Side-chain preferences at a nanobody interface with a UPF0102 protein

The target is the UPF0102 protein FJ311_13250 from Rhodospirillales, or possibly one domain of it. Its site combines a leucine-rich helix with a neighbouring strand and loops that carry several arginines.

The target sequence is: MSGRAAELVALLLLTLKGYRVLARRFSIGAGTGAGEVDVIARRGHTLAFVEVKSRPDLNTAAESIRPDQRRRIARAADAFVAKRPGLRDCQVRFDAILVAPGRWPRHVPNAWRADE

The binder is a nanobody (VHH) whose starting sequence is: QVQLVESGGGLVQAGGSLRLSCAASGYTDDDYIIGWFRQAPGKEREGVAAMNLEVGITLYADSVKGRFTISRDKGKNTVYLQMDSLKPEDTATYYCAAQELSGLALNYYHWGQGTQVTVSS

Co-folded model of the target and the binder:
């Protein structure tokens, strides 16, 4: 499954769950790797920064997000919120969405915390 | 400016079928998600089915998988929800909504007015 197709599945899942998609493929530093996140979405007071993982199947053993990627997502989250005062009262959450061909996507809320 | 109008609701007996239509105008490209949502009295609005217009990928809520089908015509101006094997718990006001994906940080939802579906036992 292509990265674009996996992203679209994740966006559909978030939409069905009532999230408003605020941004996709958000990055800082113009591709330098300083900070990036696949999807930013909001539902009520929850602001979710979502990493989309495309897998051959939904085997759970490979669900962890590497520490360096967690740091890049956290930097992107900080930058996104810093410029948007209306989001400062939201609870920030870091999520994963796992996508595999022929399988339902799996949304993993609170897949990690910023201090992990 | 995107505008959405739902139609096709009505009263049907359990086990029956209905097709809802969402007539849309004002799209500038196909970078949208069209979703069907429903709300029964006293309940929160819930997502039922969604489709990305550019690629045509779809997703369904567990409660309607295998019974409902989202589709669009070749003109790209109408999205349908075919509802088969209807149950009394499907009774709700059904809304279509469009979410623009064009990369801005504050994307807007556009909602239709809703159409009532009532499934009698």
């Amino acid at each position: 499954m292509s990265g674009r197709a996996a992203e679209l599945v994740a966006l559909l899942l978030l939409t069905l769950k009532g999230y408003r998609v605020l941004a996709r493929r958000f990055s800082i530093g113009a591709g330098t790797g300083a900070g990036e996140v696949d999807v930013i979405a909001r539902r009520g007071h929850t602001l979710a920064f979502v990493e989309v993982k495309s897998r051959p199947d939904l085997n759970t053993a490979a669900e962890s997000i590497r520490p360096d990627q967690r740091r890049r997502i956290a930097r992107a989250a900080d930058a996104f919120v810093a410029k948007r005062p209306g989001l400062r009262d939201c609870q920030v959450r870091f999520d994963a969405i796992l996508v595999a061909p022929g399988r339902w996507p799996r949304h993993v809320p609170n897949a990690w915390r910023a201090d992990e | 400016q995107v505008q959405l109008v739902e139609s096709g609701g009505g009263l049907v007996q359990a086990g029956g079928s209905l097709r809802l239509s969402c007539a849309a105008s004002g799209y500038t490209d196909d970078d949208y998600i069209i979703g069907w949502f429903r709300q029964a009295p006293g309940k929160e609005r819930e997502g039922v089915a969604a489709m990305n217009l550019e690629v045509g990928i779809t997703l369904y809520a567990d409660s309607v998988k295998g019974r409902f089908t989202i589709s669009r015509d070749k003109g790209k101006n109408t999205v349908y929800l075919q509802m088969d094997s209807l149950k009394p718990e499907d009774t709700a006001t059904y809304y279509c909504a469009a979410q623009e994906l064009s990369g801005l940080a504050l994307n807007y939802y556009h909602w239709g007015q809703g159409t009532q579906v009532t499934v009698s036992s």

Residues are numbered sequentially along each chain, without an antibody numbering scheme. At the start, the binder's CDR2 lies along the target helix from Arg4 to Leu16, assisted by CDR1 and the framework, while CDR3 reaches the target segment from Tyr19 to Arg24. Each mutant is made from, and compared with, the best design so far, called the template. All structures and changes in binding are computed, and none has been measured.

(1) Tyr109→Asp, in CDR3, comes out behind the template in the prediction. The tyrosine lies against target Arg20 and forms a hydrogen bond to the backbone of target Tyr19. Aspartate stays against the arginine and gains a salt bridge to it, but gives up the hydrogen bond. The ion pair probably does not repay the cost of putting a small, strongly hydrated group in place of a largely nonpolar one.

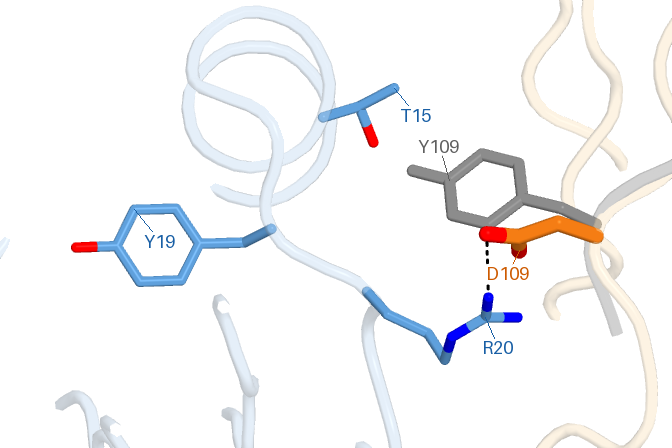
Tyr109→Asp, with the old side chain in gray, the new one in orange, and target Thr15, Tyr19 and Arg20 in blue. These views use one predicted model apiece and draw its polar contacts as dashes; the text goes by what most predictions agree on, which may be fewer bonds.

(2) Tyr109→Glu also falls behind in the prediction. The longer acid only grazes target Arg20 and makes no bond to target Tyr19, and binder Gln99 loses its hydrogen bond to target Thr15. Together, the two acidic mutants suggest that this position is poorly suited to negative charge, despite the arginine beside it.

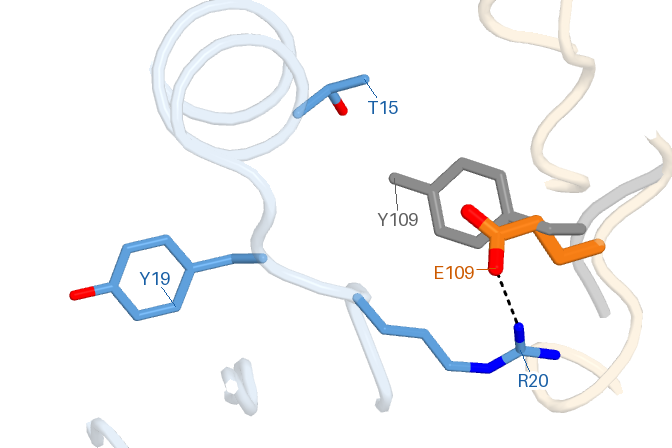
Tyr109→Glu beside target Thr15, Tyr19 and Arg20.

(3) Tyr108→Glu, one position earlier in CDR3, is predicted to be about level with the template. Both side chains make only marginal contact with target Arg20, so the added charge finds no steady partner here. The hydrogen bond from binder Gln99 to target Thr15 is lost, and the template stays as it is.

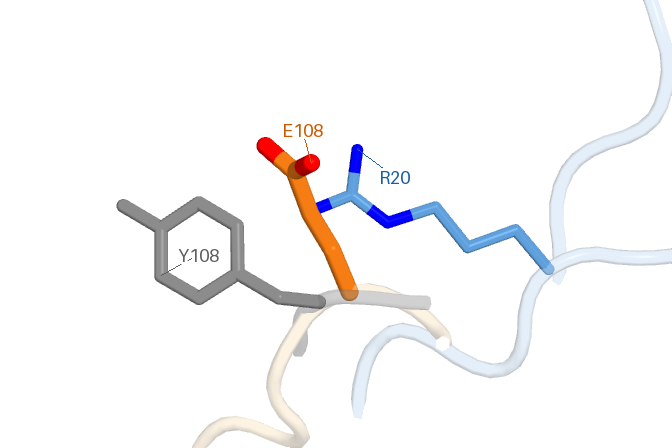
Tyr108→Glu with target Arg20.

(4) With Leu101→Glu in CDR3, the mutant comes out behind in the prediction. Leucine rests on target Leu11 while its backbone bonds to target Arg24; glutamate exchanges both contacts for a salt bridge to that arginine. Binder Asp31 loses its own bridge to the same arginine, and binder Gln99 leaves target Val21, although binder Leu104 and Leu106 gain backbone bonds to the strand. The new bridge thus merely replaces an old one, and losing a hydrophobic side chain beside the helix may tip the balance.

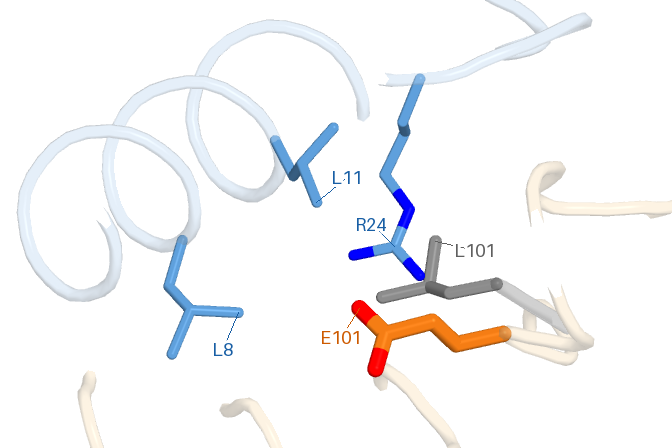
Leu101→Glu among target Leu8, Leu11 and Arg24.

(5) The prediction puts Ala105→Lys, also in CDR3, behind the template. Alanine lightly brushes target Leu22 and Ala23, whereas lysine holds no lasting contact. So little contact is lost that the cause is uncertain, but a positive charge is plausibly unwelcome near a surface of nonpolar residues and arginines.

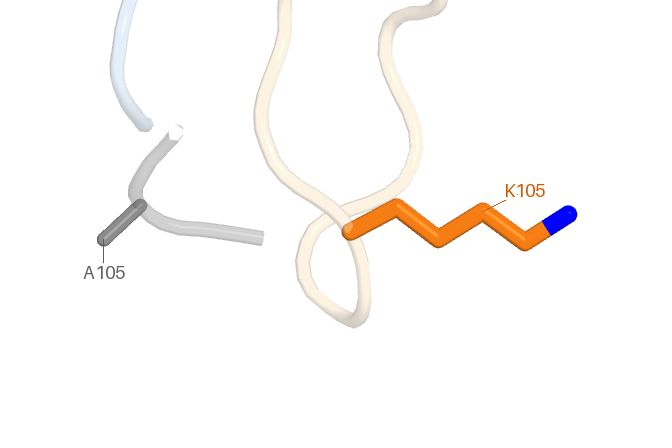
Ala105→Lys, with the old binder laid onto the new pose and no target residue close enough to be drawn.

(6) Val55→Asn, in CDR2, comes out far behind in the prediction. Valine sits against Leu8 of the target helix, which the similarly sized but polar asparagine scarcely reaches. Binder Asn52 also loses contact with that leucine, and two more distant links disappear, from binder Asp31 to target Arg24 and from binder Gln99 to the backbone of target Val21. This small hydrophobic contact appears to help seat the whole binder.

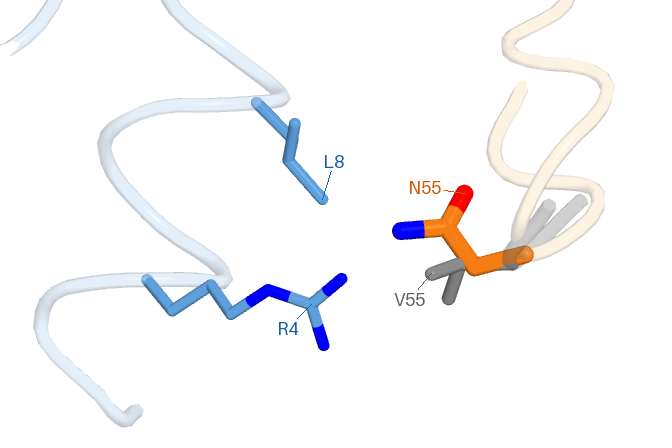
Val55→Asn near target Arg4 and Leu8.

(7) Leu59→Trp, in CDR2, leaves the mutant far behind in predicted binding. Leucine nestles among target Leu12, Leu13, Leu16, Trp104 and Pro105, where the helix meets a loop. With tryptophan the binder cannot be placed reliably, so no new contacts can be described. A likely explanation is that the indole ring is too large for this hydrophobic recess.

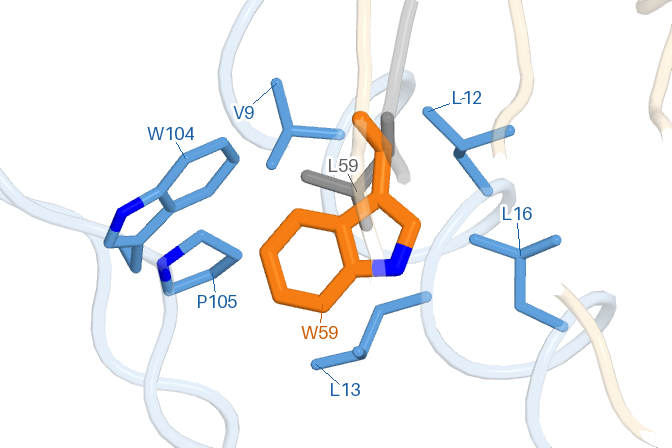
Leu59→Trp with target Val9, Leu12, Leu13, Leu16, Trp104 and Pro105.

(8) The double mutant Leu59→Ile/Leu101→Met lands far behind in the prediction. Isoleucine remains in the recess but trades target Leu16 for Val9, and methionine meets target Leu8 instead of Leu11, without the backbone bond to target Arg24. Binder Leu104 gains a backbone bond to that arginine, but binder Asp31, Ile33 and Phe37 lose contacts with target Arg24, Leu11 and Thr15, respectively. Neither edit can be blamed alone, though both preserve hydrophobicity, which suggests that shape matters too.

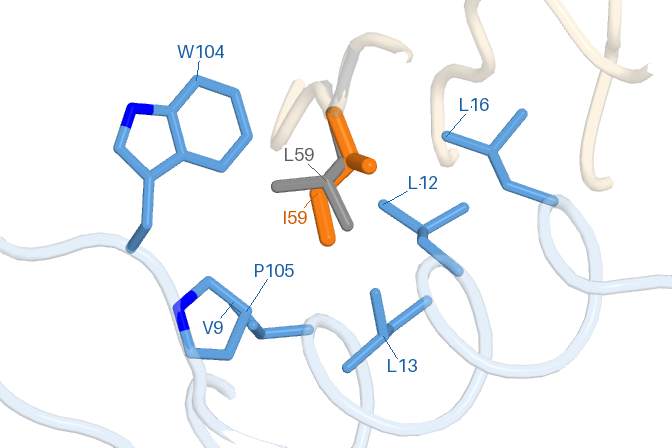
Leu59→Ile with target Val9, Leu12, Leu13, Leu16, Trp104 and Pro105.

(9) Ala105→Leu comes out ahead in the prediction, and this mutant becomes the template. Like alanine, leucine skims target Leu22 and Ala23, but it also extends to target Phe80 and Arg84. All these contacts are faint and explain the gain only in part. A larger nonpolar side chain may loosely cover this patch and shield it from water.

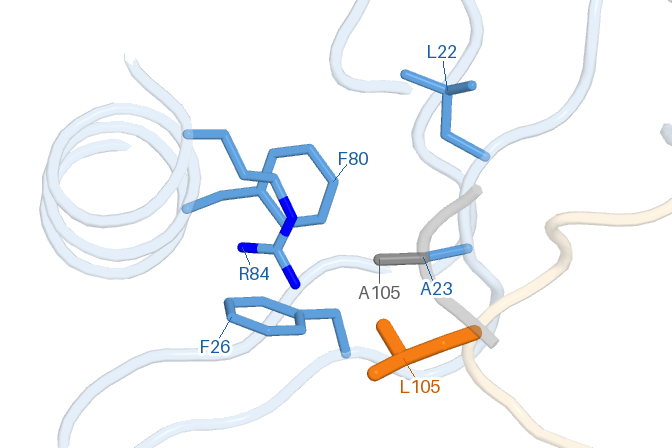
Ala105→Leu with target Leu22, Ala23, Phe26, Phe80 and Arg84.

(10) Gly103→Tyr, in CDR3, falls behind the new template in the prediction. Glycine hardly meets target Arg24, whereas tyrosine lies against both target Arg24 and Arg25, and binder Leu101 gains contact with the former. The added contacts do not account for the result. One possibility is that the loop depends on a backbone conformation that glycine adopts more easily.

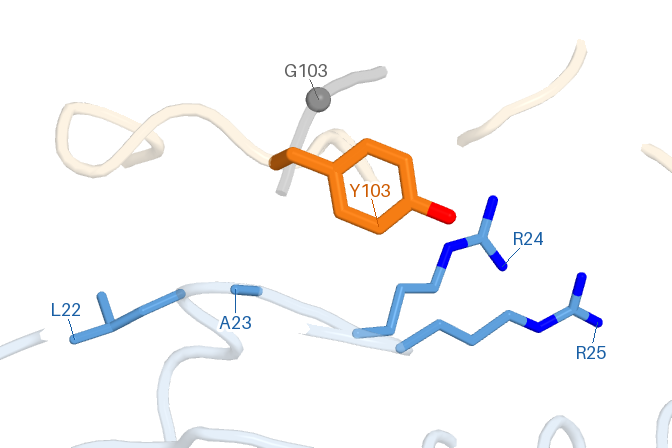
Gly103→Tyr with target Leu22, Ala23, Arg24 and Arg25, the old binder laid onto the new pose.

(11) Gln99→Thr, near the start of CDR3, is predicted to come out behind. In this template the glutamine only just reaches target Val21, and threonine has no persistent partner. The change in contact is small, but a short, branched side chain may be unable to span the distance to the strand, whose backbone the glutamine bonds to in the starting design.

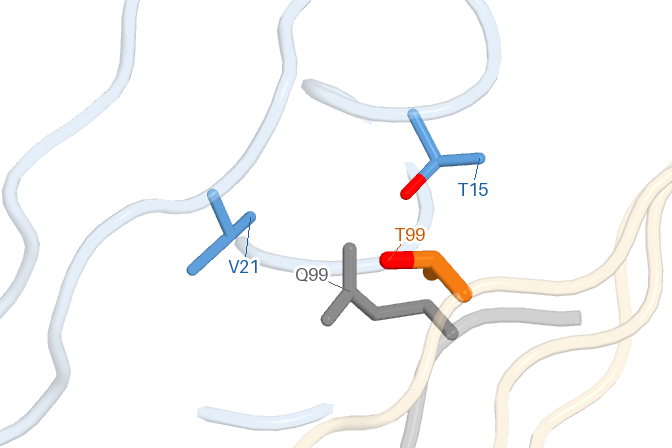
Gln99→Thr near target Thr15 and Val21.

(12) Tyr108→Glu, now made on the template carrying Leu105, comes out ahead in the prediction and is carried forward. The tyrosine has no stable contact here, while glutamate lies along target Arg20 and forms a salt bridge with it. Binder Tyr109 also gains a hydrogen bond to target Thr15. Since the same edit is neutral in mutant 3, binder Leu105 may position the loop so that the two charges can pair.

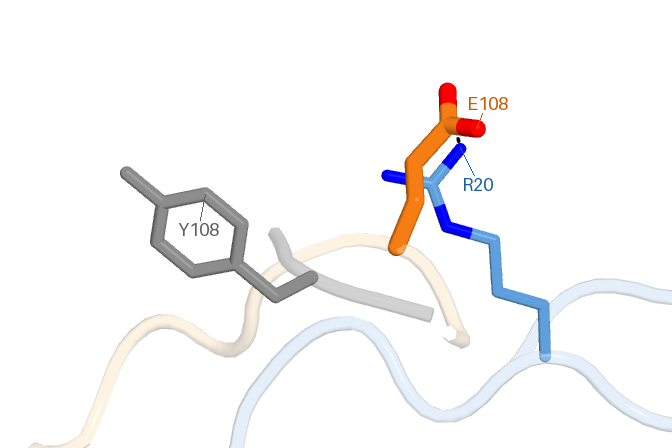
Tyr108→Glu beside target Arg20.

(13) Asn107→Asp/Glu108→Trp, both in CDR3, drops behind in the prediction. Asparagine has no regular partner, and both new side chains merely brush target Arg20, so the salt bridge is gone. Binder Leu104 loses its hold on target Arg24 and Arg25, and binder Leu106 leaves target Val21, which binder Gln99 now touches. The two effects cannot be separated, but an acid at position 107 apparently does not substitute for one at 108 in this pairing.

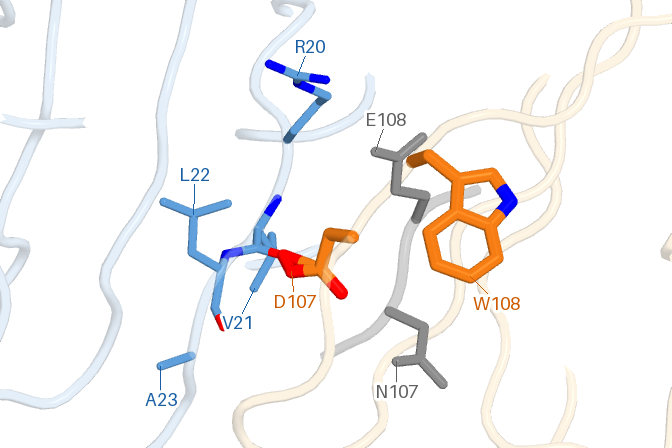
Asn107→Asp/Glu108→Trp along target Arg20, Val21, Leu22 and Ala23.

(14) Tyr109→Met leaves predicted binding about unchanged and is not kept. In this template, tyrosine touches target Thr15 and Arg20 and forms hydrogen bonds to target Thr15 and the Tyr19 backbone. Methionine retains only the packing against the threonine, and binder Gln99 loses its bond to the backbone of target Val21. Set beside the acidic mutants, this suggests that uncharged bulk matters more here than the hydrogen bonds do.

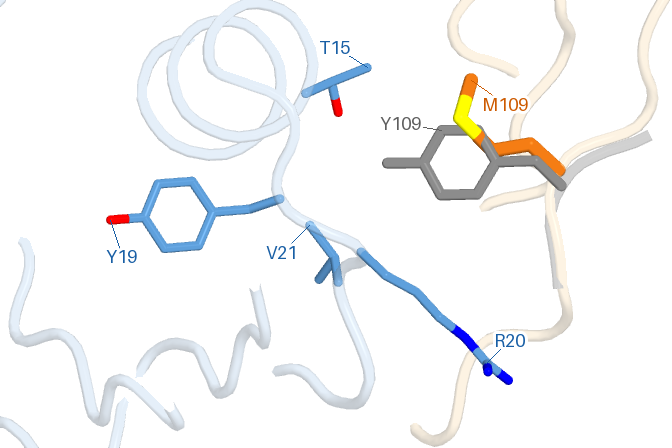
Tyr109→Met with target Thr15, Tyr19, Arg20 and Val21.

(15) Leu53→Phe/Leu104→Thr, in CDR2 and CDR3 respectively, moves ahead in the prediction, and both edits enter the template. Binder position 53 has no sustained target contact with either side chain. Threonine preserves the backbone-to-backbone hydrogen bond with target Arg24 and rests on target Phe26, whereas leucine rests on target Arg25. Threonine favors extended backbones and could steady the pairing with the strand, but an indirect contribution from the new phenylalanine cannot be excluded.

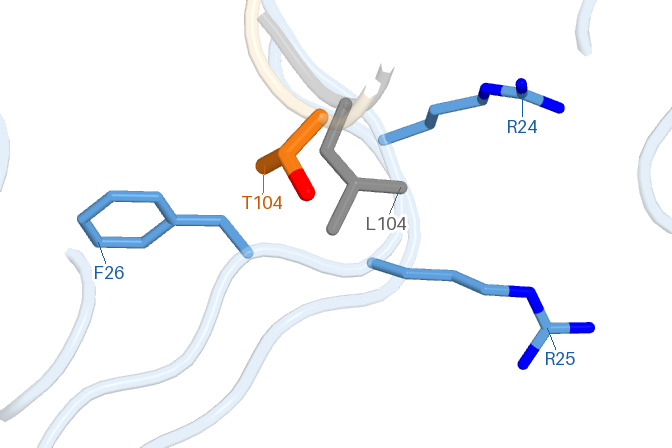
Leu104→Thr beside target Arg24, Arg25 and Phe26.

(16) Tyr109→Ile runs about level in the prediction, so the template keeps its tyrosine. That residue both touches and bonds to target Thr15, while isoleucine leans on target Arg20 instead, and binder Glu108 loses its packing against the arginine. The position again seems to accept a nonpolar side chain that offers no hydrogen bond.

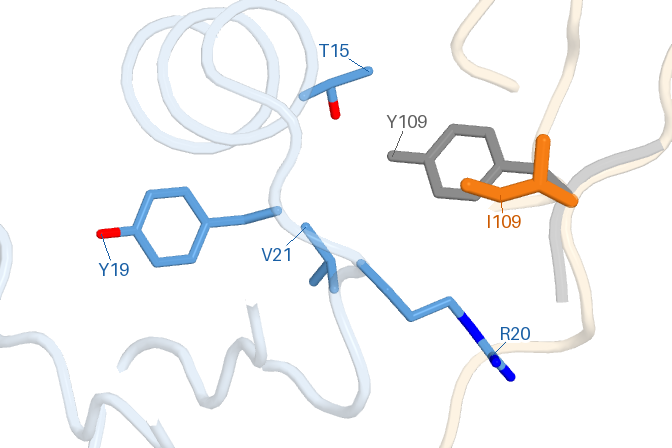
Tyr109→Ile with target Thr15, Tyr19, Arg20 and Val21.

(17) Leu105→Tyr/Tyr109→Phe comes out roughly even in the prediction, and neither edit is retained. At binder position 105, tyrosine replaces leucine's diffuse, light contacts with firmer packing on target Phe26. At 109, phenylalanine stays on target Thr15 but lacks the hydroxyl to bond with it, and binder Leu106 loses its packing on target Leu22. Both edits may be tolerated, or a gain from one may offset a loss from the other.

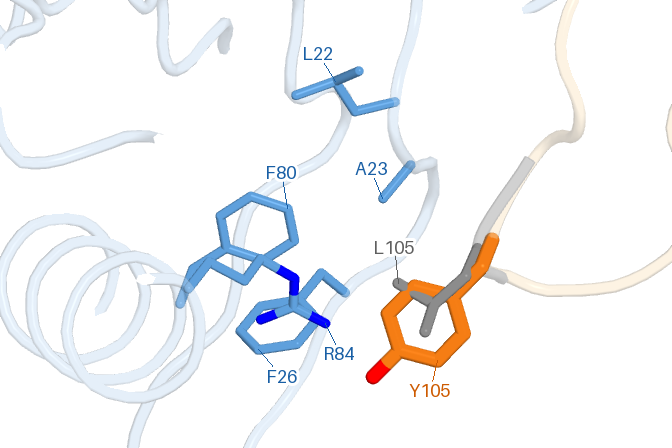
Leu105→Tyr with target Leu22, Ala23, Phe26, Phe80 and Arg84.

(18) The prediction places Leu101→Arg far behind the template. The contact with target Leu11 and the backbone bond to target Arg24 are lost, and the new side chain lies against that arginine, bringing two positive charges together. Binder Ala50 and Leu106 gain some packing, but binder Glu54, Gly103 and Thr104 lose their links to target Arg4, Arg24 and Phe26, respectively. Because glutamate also falls behind here, repulsion probably compounds a more basic loss of hydrophobic fit.

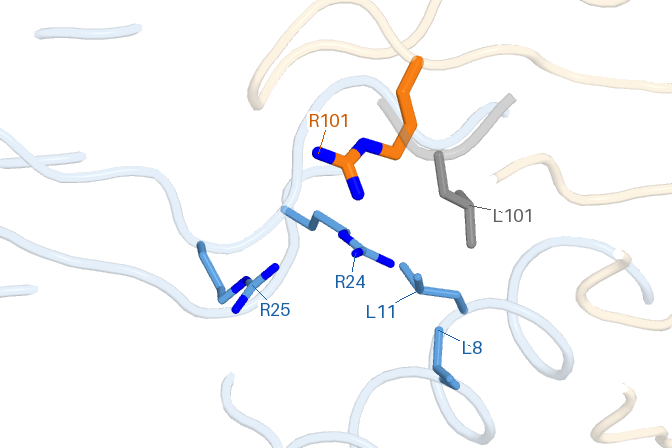
Leu101→Arg among target Leu8, Leu11, Arg24 and Arg25.

(19) Leu105→Asn comes out far behind in the prediction. Leucine skirts target Leu22, Ala23, Phe26, Phe80 and Arg84, while asparagine, of similar size but polar, settles on none of them. Binder Gly103 loses its backbone bond to target Arg24, and binder Thr104 and Glu108 lose their packing on target Phe26 and Arg20. Nonpolar bulk at position 105 therefore seems to support the surrounding loop, however light its own contacts are.

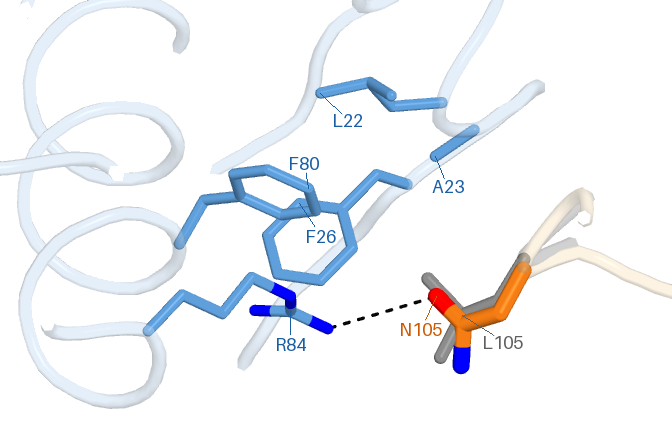
Leu105→Asn with target Leu22, Ala23, Phe26, Phe80 and Arg84.

The best design overall is mutant 15, which carries Leu53→Phe/Leu104→Thr/Ala105→Leu/Tyr108→Glu. It comes out far ahead of the starting nanobody in the prediction, and its interface is modelled with confidence.

Its sequence is: QVQLVESGGGLVQAGGSLRLSCAASGYTDDDYIIGWFRQAPGKEREGVAAMNFEVGITLYADSVKGRFTISRDKGKNTVYLQMDSLKPEDTATYYCAAQELSGTLLNEYHWGQGTQVTVSS

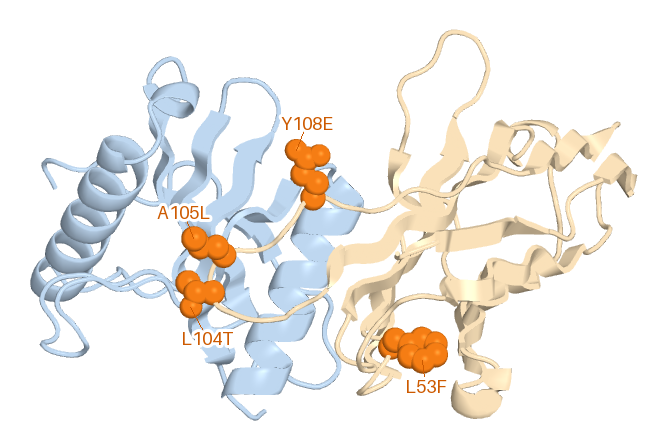
The final complex, with the target in pale blue, the binder in pale orange, and side chains that differ from the start as orange spheres.

Against the target helix, the predictions favor closely fitted aliphatic side chains: binder Val55 on target Leu8, binder Leu101 on target Leu11, and binder Leu59 between the helix and target Trp104 and Pro105. Binder Ile33, Phe37, Ala50 and Ile57 extend this hydrophobic face, and binder Glu54 pairs with target Arg4, although no mutant tests these positions.

Along the target strand, the predictions favor a CDR3 that makes backbone hydrogen bonds to target Leu22 and Arg24. In the binder, this goes with glutamine at 99, glycine at 103, a sizeable hydrophobic residue such as leucine at 105 and, once that leucine is present, glutamate at 108 to pair with target Arg20. Binder Thr104 is supported only in combination with Phe53, and position 109 accepts several bulky, uncharged residues.

The predictions disfavor asparagine at binder position 55, tryptophan at 59, either charge at 101, lysine or asparagine at 105, and acids at 109. Although the site is rich in arginines, an added acid is predicted to help only where it forms a salt bridge without displacing an existing nonpolar contact.